# Fitting a nanobody to a branched-chain amino acid ABC transporter

An arginine stands on a helix at this binding site, offering a partner both a charged tip and a long stem to lean against. It belongs to our target, a branched-chain amino acid ABC transporter from Neisseriaceae, of which we may be seeing only one domain. Our binder is a nanobody of 124 residues.

Target sequence: MSDYQQAQQQLTEMIDYLRTHQSTDCAAAEREDDDLVRLSLQQRILTPNDSTTIERIDQYYKKFFADKQA

Starting nanobody: DVQLVESGGGLVQAGGSLRLSCAASGFTFSSDIMYWGRQAPGKGREWVSGISDDGSETAYASSVKGRFTISRDNAKNTLYLQMNNLKPEDTALYYCARPDSNIVPLDIDEFDHWGQGTQVTVSS

Computed backbone of the complex, before any changes:
Amino acid sequence: MSDYQQAQQQLTEMIDYLRTHQSTDCAAAEREDDDLVRLSLQQRILTPNDSTTIERIDQYYKKFFADKQA
Amino acid sequence: DVQLVESGGGLVQAGGSLRLSCAASGFTFSSDIMYWGRQAPGKGREWVSGISDDGSETAYASSVKGRFTISRDNAKNTLYLQMNNLKPEDTALYYCARPDSNIVPLDIDEFDHWGQGTQVTVSS
């Protein structure tokens, strides 16, 4: 799996998490919707040549799920 | 040096419109994603809208979607925010921001540079 393919999969996983774990609190749900919008934009614009961005997505992905461990 | 200079703010009645501009210099504007953010009195900074390097992709915070339109003119190194149907809760310091890379930040603190801002005040 290329670094680009991995970054795209990481974005998909974060998007899917937010869609399936929405808060019932209105303010929190709005922030989660905004996060979905930003992640979706990143997914649409990412290219294989964006090596720095690919690396930063991996770093963000690790932080994103680290906070969600039970 | 990277510079971002916002203009176009002011006092407007609810329901009114304003068009903000952001003049960019010191970097290759046409190669970067650009954002608008805002900070209301006594609140943290809030992401408002983002636009891809060529302008083909845009995204908006849910609180402004359908009312605000982001655009850019890469020939003039200028970013725009058209704000329609303004509400008192839109009152804030508005600033443009440049991310460190072509990543859409999930937190405003990931911005590389942002301007000093232009004040928008919406009266009821």

Every structure and every change in binding here is predicted, and none is measured. Numbering runs sequentially along each chain, without an antibody scheme.

That arginine is target Arg38. At the start, the binder's CDR3 loop lies against it and reaches target Gln42, Arg56 and Tyr60, while CDR2 meets target Leu41, Arg44 and Ile45. Each design makes swaps in the binder and is compared with the running best, initially the starting nanobody.

## Design 1: S52M and D100A

Problem: Is the S52M, D100A variant predicted to be affinity-enhancing, affinity-reducing or neutral?

Solution: Affinity-reducing, by prediction. Binder Ser52 only grazes target Ile45, whereas binder Asp100 forms a salt bridge with target Arg56, which alanine cannot do. The variant has no reliable placement on the target, so we cannot read new contacts or blame either swap.

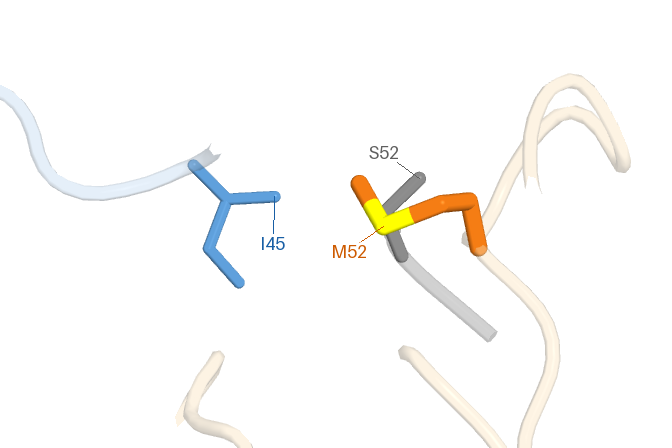
S52M beside target Ile45, with the old side chain gray, the new one orange and target residues blue. Each close-up shows one of several predicted models, with close polar atoms joined by dashes; the text counts only contacts that most of the models share.

## Design 2: G50I and P105L

Problem: In the model, do G50I and P105L tighten or loosen the complex?

Solution: They tighten the modelled complex greatly. In CDR2, Gly50 has no lasting contact, but Ile50 rests on target Arg38 and Leu41. In CDR3, Leu105 keeps proline's backbone hydrogen bond to target Arg38 and adds packing against that residue, Leu39, Gln42 and Tyr60, although binder Leu106 loses its packing. Both swaps plausibly bury more nonpolar surface, and they go forward together as the running best.

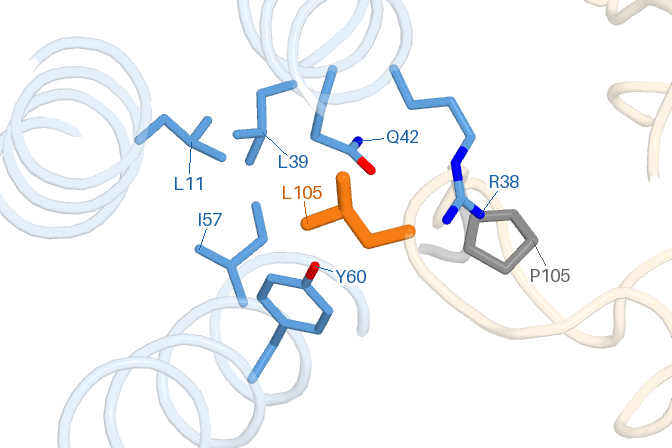
P105L among target Arg38, Leu39, Gln42 and Tyr60.

## Design 3: I50N

Problem: What would you expect if we applied I50N?

Solution: Expect much weaker binding. Binder Ile50 covers target Arg38 and Leu41, while asparagine merely brushes the leucine. The two side chains are similar in size, which suggests that this patch prefers hydrocarbon to a polar amide. We keep isoleucine.

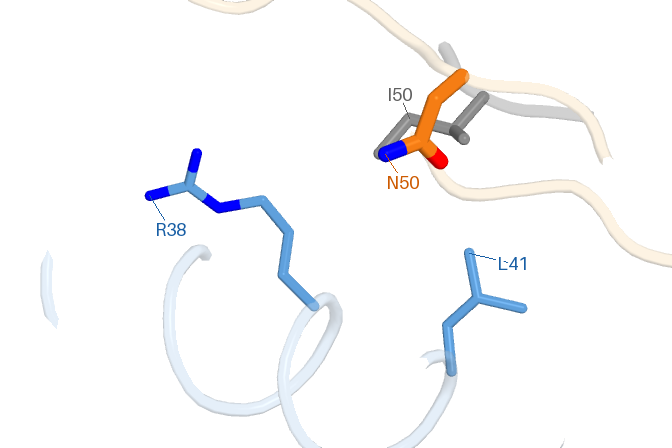
I50N beside target Arg38 and Leu41.

## Design 4: V104N

Problem: Could V104N cost the binder some of its grip?

Solution: Yes, the predicted grip loosens sharply. Binder Val104 nestles against target Arg38, Leu41 and Gln42, with backbone hydrogen bonds to the arginine and glutamine. Asparagine only skims target Gln42 and Arg56, and the nanobody shifts. Valine seems to anchor CDR3, and it stays.

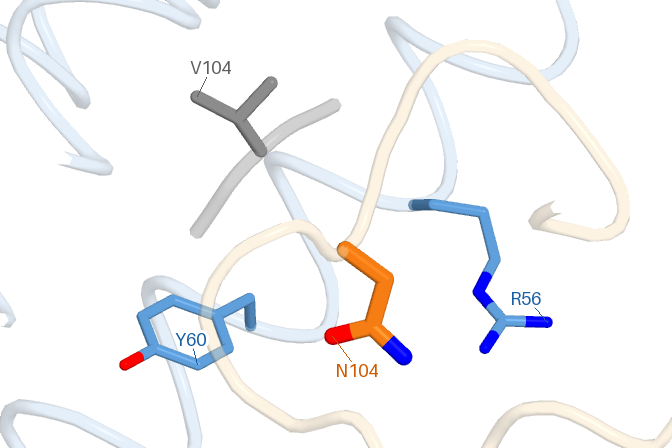
V104N with target Arg56 and Tyr60, the old binder superimposed on the new pose.

## Design 5: S101L and L105G

Problem: How would you classify the predicted effect of S101L with L105G?

Solution: Strongly affinity-reducing in the model. Binder Leu101 gains packing on target Asp50 and a backbone bond to target Gln42, where serine made only light contact. But binder Gly105 gives up leucine's packing on target Arg38, Leu39, Gln42 and Tyr60, and the binder moves. That loss is a likely cause, though the swaps are not separated.

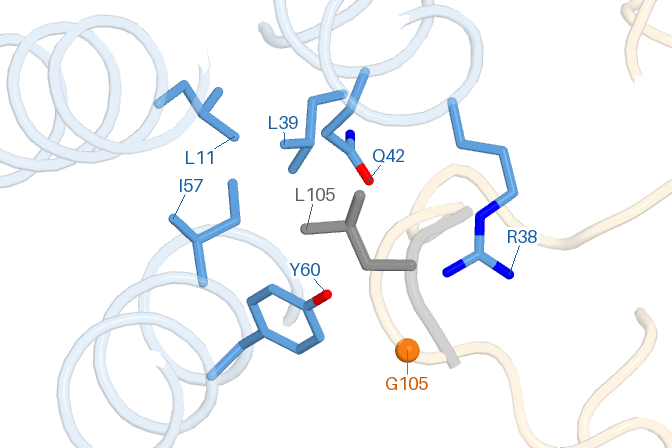
L105G among target Arg38, Leu39, Gln42 and Tyr60.

## Design 6: L106Q

Problem: Does L106Q tighten or loosen the modelled complex?

Solution: Neither; the modelled binding is about the same. Binder Leu106 holds target Arg38 through a backbone hydrogen bond, and glutamine does likewise. A backbone contact can survive a change of side chain, which probably explains the tie. The running best keeps leucine.

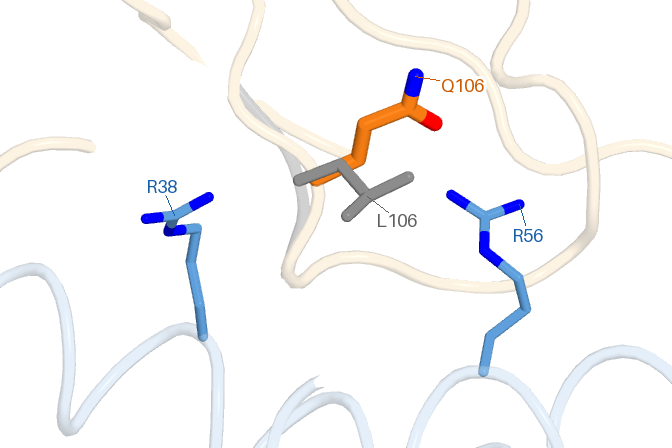
L106Q with target Arg38 and Arg56.

## Design 7: V104T

Problem: What should we expect from V104T?

Solution: Expect stronger binding, probably. Threonine has valine's branched shape, with a hydroxyl replacing one methyl. Binder Thr104 keeps the backbone bonds and the packing on target Leu41 and Gln42, and adds hydrogen bonds to target Gln42 and the backbone of target Arg38. The hydroxyl appears to find partners without needing extra room. This becomes the running best.

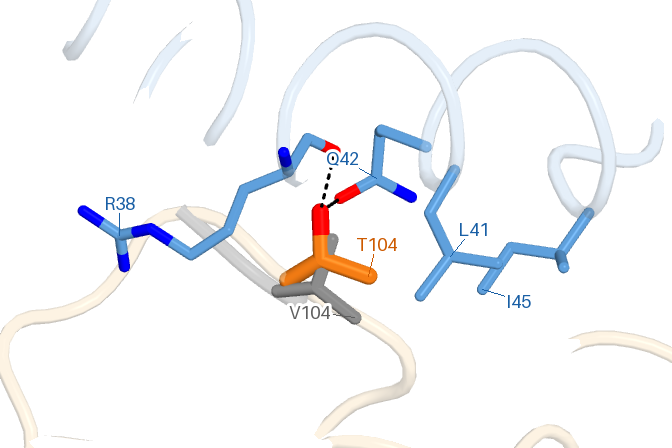
V104T among target Arg38, Leu41, Gln42 and Ile45.

## Design 8: T104F and L105G

Problem: Could T104F with L105G cost the binder some grip?

Solution: Yes, the computed grip loosens greatly. Phenylalanine lacks the hydroxyl that bonds to target Arg38 and Gln42, and glycine has no side chain to lay against target Leu39 and Tyr60. No dependable arrangement of the complex emerges, so these explanations remain conjecture.

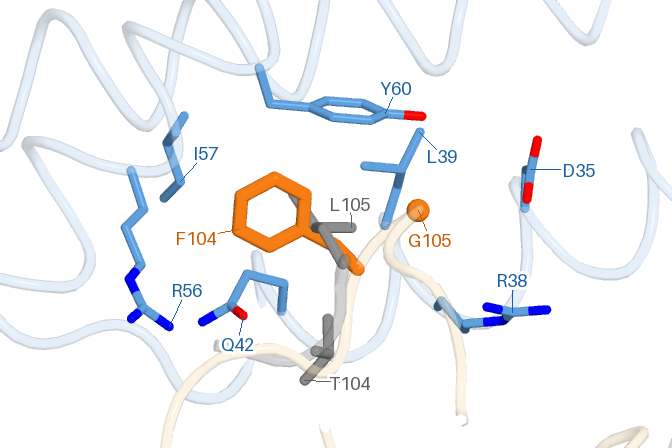
T104F and L105G with target Arg38, Leu39, Gln42 and Tyr60.

## Design 9: S101E and N102H

Problem: Is S101E with N102H affinity-enhancing, affinity-reducing or neutral in the model?

Solution: It is predicted to reduce affinity steeply. Binder Ser101 hydrogen-bonds to target Thr53 and Arg56, while glutamate hardly reaches target Thr52. Binder His102 trades asparagine's backbone bonds to target Gln42 and Thr53 for one to target Arg56. The nanobody shifts, perhaps because the loop cannot seat these larger side chains together.

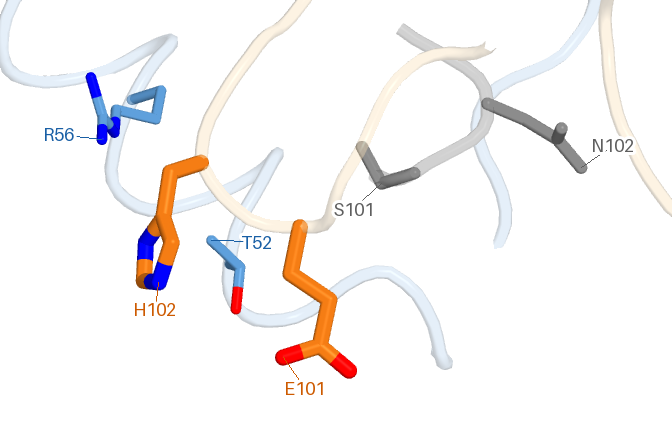
S101E and N102H near target Thr52 and Arg56, the old binder superimposed on the new pose.

## Design 10: I103P and L105G

Problem: Do I103P and L105G tighten or loosen the computed complex?

Solution: They loosen the computed complex severely. Binder Ile103 normally leans on target Thr53 and Arg56, and binder Leu105 on target Arg38, Leu39 and Tyr60. Rigid proline and flexible glycine may reshape the loop as well as strip its packing, but the new structure is too uncertain to tell.

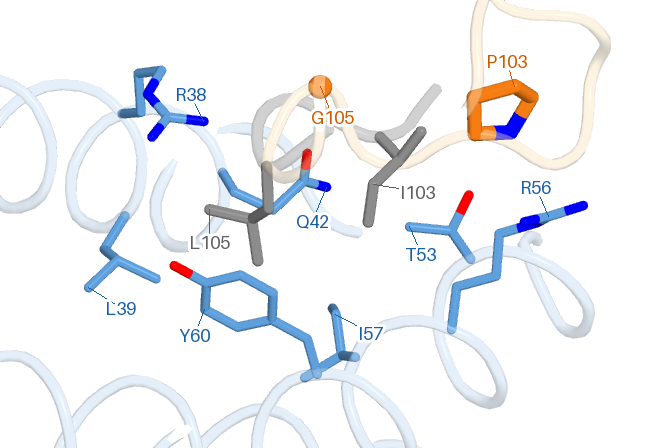
I103P and L105G with target Arg38, Leu39, Thr53, Arg56 and Tyr60.

## Design 11: T104M

Problem: What would you expect if the binder carried T104M?

Solution: Expect much weaker binding. Binder Met104 retains the backbone bonds and even reaches target Ile45, but threonine's side-chain bonds to target Arg38 and Gln42 are gone. Extra reach apparently cannot replace a compact fit.

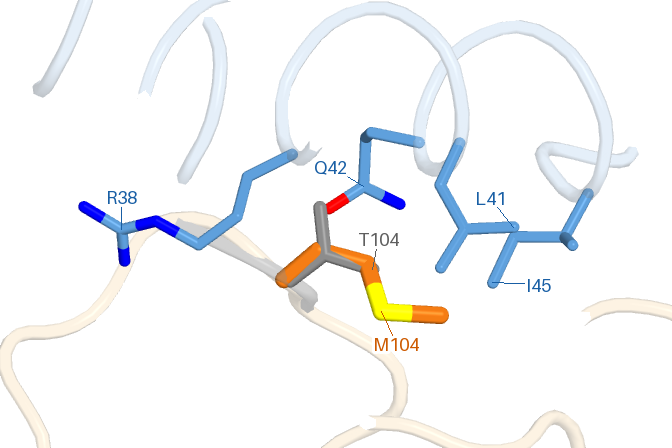
T104M among target Arg38, Leu41, Gln42 and Ile45.

## Design 12: I103Y

Problem: Could I103Y weaken the binder's grip?

Solution: Yes, the predicted grip is far looser. Isoleucine's packing on target Thr53 and Arg56 gives way to a backbone bond to that threonine. Binder Asp100 also loses its salt bridge, and binder Asn102 its bond to target Gln42, so the bulky ring seems to disturb its neighbours.

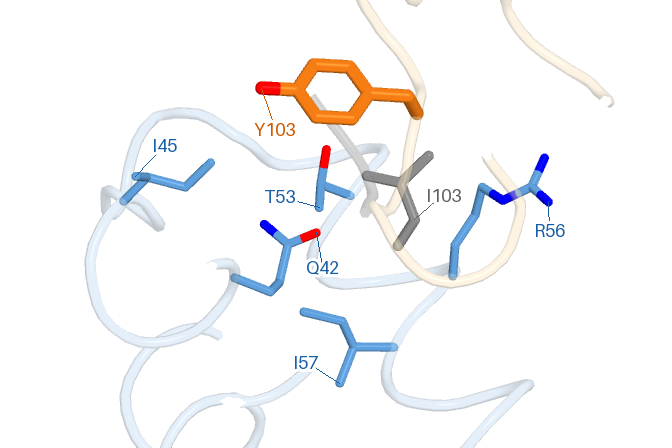
I103Y near target Gln42, Thr53 and Arg56.

## Design 13: L105P

Problem: How would you classify the predicted effect of L105P?

Solution: Strongly affinity-reducing, as computed. Binder Leu105 sits against target Arg38, Leu39 and Tyr60, whereas proline settles on target Leu41, Gln42 and Ile45. This swap alone restores the starting residue, so it shows that leucine matters in its own right in the running best, probably by filling the patch beside target Tyr60.

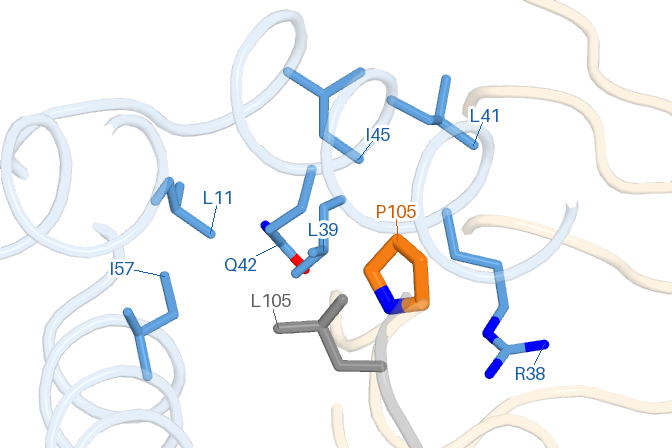
L105P among target Arg38, Leu39, Leu41, Gln42 and Ile45.

## Design 14: T104W

Problem: In the model, does T104W tighten or loosen the complex?

Solution: It loosens the modelled complex greatly. Like methionine, tryptophan reaches target Ile45 and forfeits the hydroxyl's bonds. Binder Ile50 and Glu57 also lose their packing on target Leu41, suggesting that the large ring crowds CDR2 away.

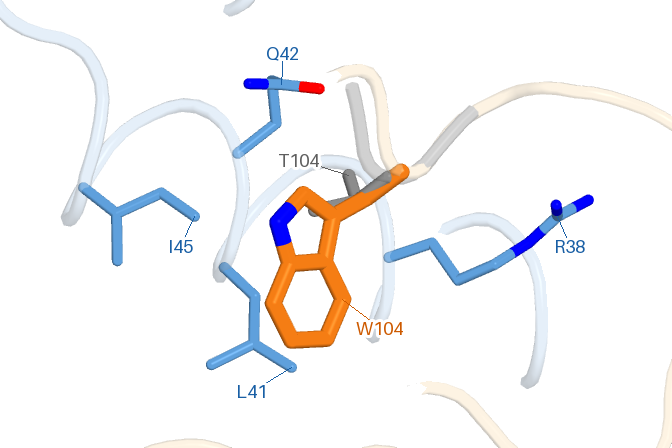
T104W among target Arg38, Leu41, Gln42 and Ile45.

## Design 15: S101I and T104L

Problem: What do you expect from S101I with T104L?

Solution: Expect far weaker binding. Binder Ile101 lies against target Thr52 and Arg56 without serine's hydrogen bonds, and binder Leu104 reaches target Ile45 without threonine's side-chain bonds. Binder Asp100 loses its salt bridge too. Trading these polar contacts for bulk looks costly, though we cannot divide the cost between the swaps.

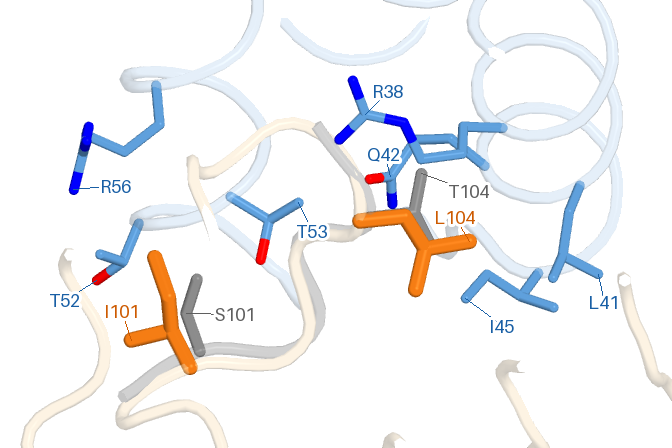
S101I and T104L with target Arg38, Gln42, Ile45, Thr52 and Arg56.

## Design 16: D100S and L106P

Problem: Could D100S with L106P cost the binder some grip?

Solution: No, the predicted grip tightens. Binder Ser100 surrenders the salt bridge to target Arg56 and holds nothing steadily. Binder Pro106, however, fits against target Asp35, Arg38, Leu39 and Tyr60, where leucine offered only a backbone bond, and binder Tyr35 gains a hydrogen bond to target Arg38. The new packing may outweigh the lost bridge, but neither swap is tested alone. Both enter the running best.

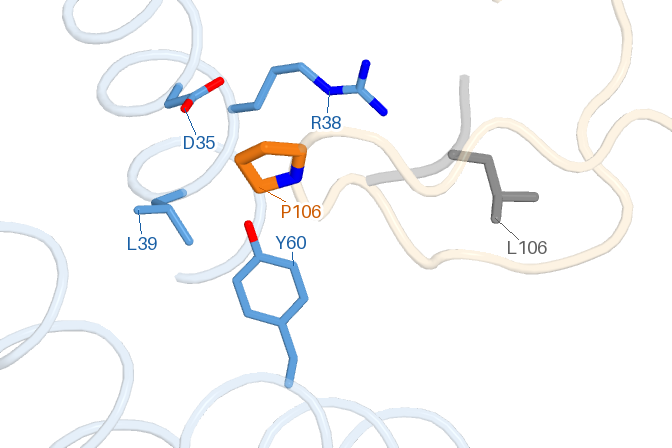
L106P with target Asp35, Arg38, Leu39 and Tyr60, the old binder superimposed on the new pose.

## Design 17: N102S and L105F

Problem: Is N102S with L105F predicted to enhance affinity, reduce it or leave it alone?

Solution: It reduces predicted affinity. Binder Ser102 keeps the backbone bond to target Gln42 and adds a hydrogen bond to target Asp50. Binder Phe105 extends leucine's packing to target Leu39 and Arg56. Yet binder Pro106 and Ile108 come off target Tyr60, and binder Tyr35 releases target Arg38. The ring may displace its neighbours, though the contacts do not settle the cause.

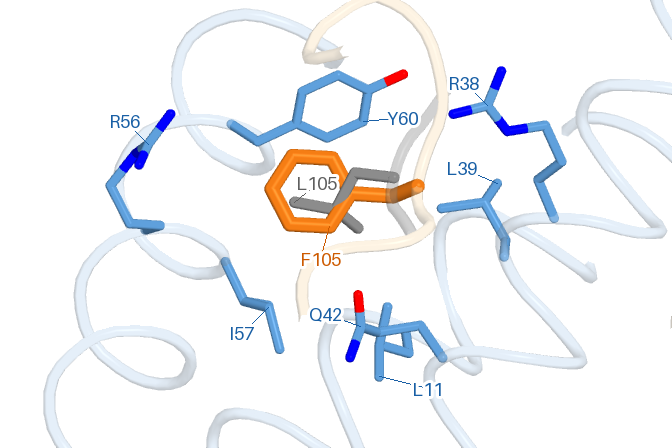
L105F among target Arg38, Leu39, Gln42, Arg56, Ile57 and Tyr60.

## Design 18: I33L and L105E

Problem: Do I33L and L105E tighten or loosen the modelled complex?

Solution: They loosen it greatly in the model. At binder position 33, in CDR1, either residue only grazes target Ile45. Binder Glu105 still touches target Tyr60 but loses leucine's hold on target Arg38, Gln42 and Ile57. A charge in this largely nonpolar patch is the likelier cause, although it is not isolated.

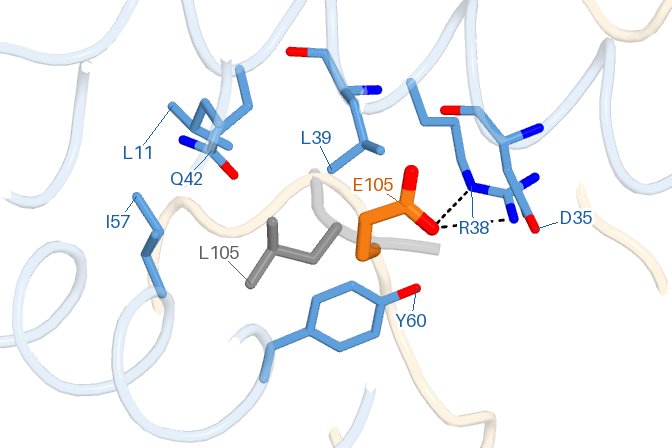
L105E among target Arg38, Gln42, Ile57 and Tyr60.

## What the target wants from a binder

The overall best is Design 16. It carries G50I, D100S, V104T, P105L and L106P, and is predicted to bind far better than the start, with a confidently modelled interface.

Final sequence: DVQLVESGGGLVQAGGSLRLSCAASGFTFSSDIMYWGRQAPGKGREWVSIISDDGSETAYASSVKGRFTISRDNAKNTLYLQMNNLKPEDTALYYCARPSSNITLPDIDEFDHWGQGTQVTVSS

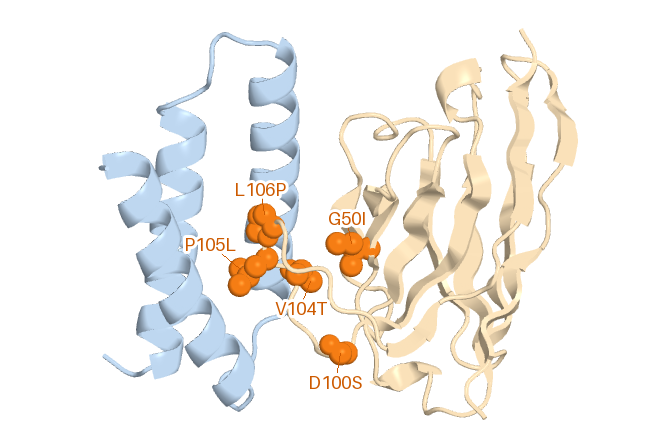
The whole final complex, with the target pale blue, the binder pale orange and side chains that differ from the start as orange spheres.

We return to target Arg38, now surrounded by binder Tyr35, Trp47, Ile50 and much of CDR3, including a salt bridge from Asp109. Farther out, binder Glu57 and Glu110 pair with target Arg44 and Arg56 respectively, and binder Ser62 bonds to target Glu30 and Asp34.

Within that frame, the predictions favor aliphatic side chains at three binder positions: isoleucine at 50 against target Arg38 and Leu41, isoleucine at 103 against target Thr53 and Arg56, and leucine at 105 against target Gln42, Ile57 and Tyr60. At binder position 104 they favor a small side chain branched close to the backbone, threonine above valine. Proline at 106 is favored in company with serine at 100.

The predictions disfavor asparagine at binder position 50 or 104, long or aromatic side chains at 104, tyrosine at 103 and proline at 105. Glycine, glutamate and phenylalanine at 105, and replacements of binder Ser101 or Asn102, also fare poorly, though only paired swaps test them. Across these models, a new contact tends to help when the loop stays seated around target Arg38 and Gln42.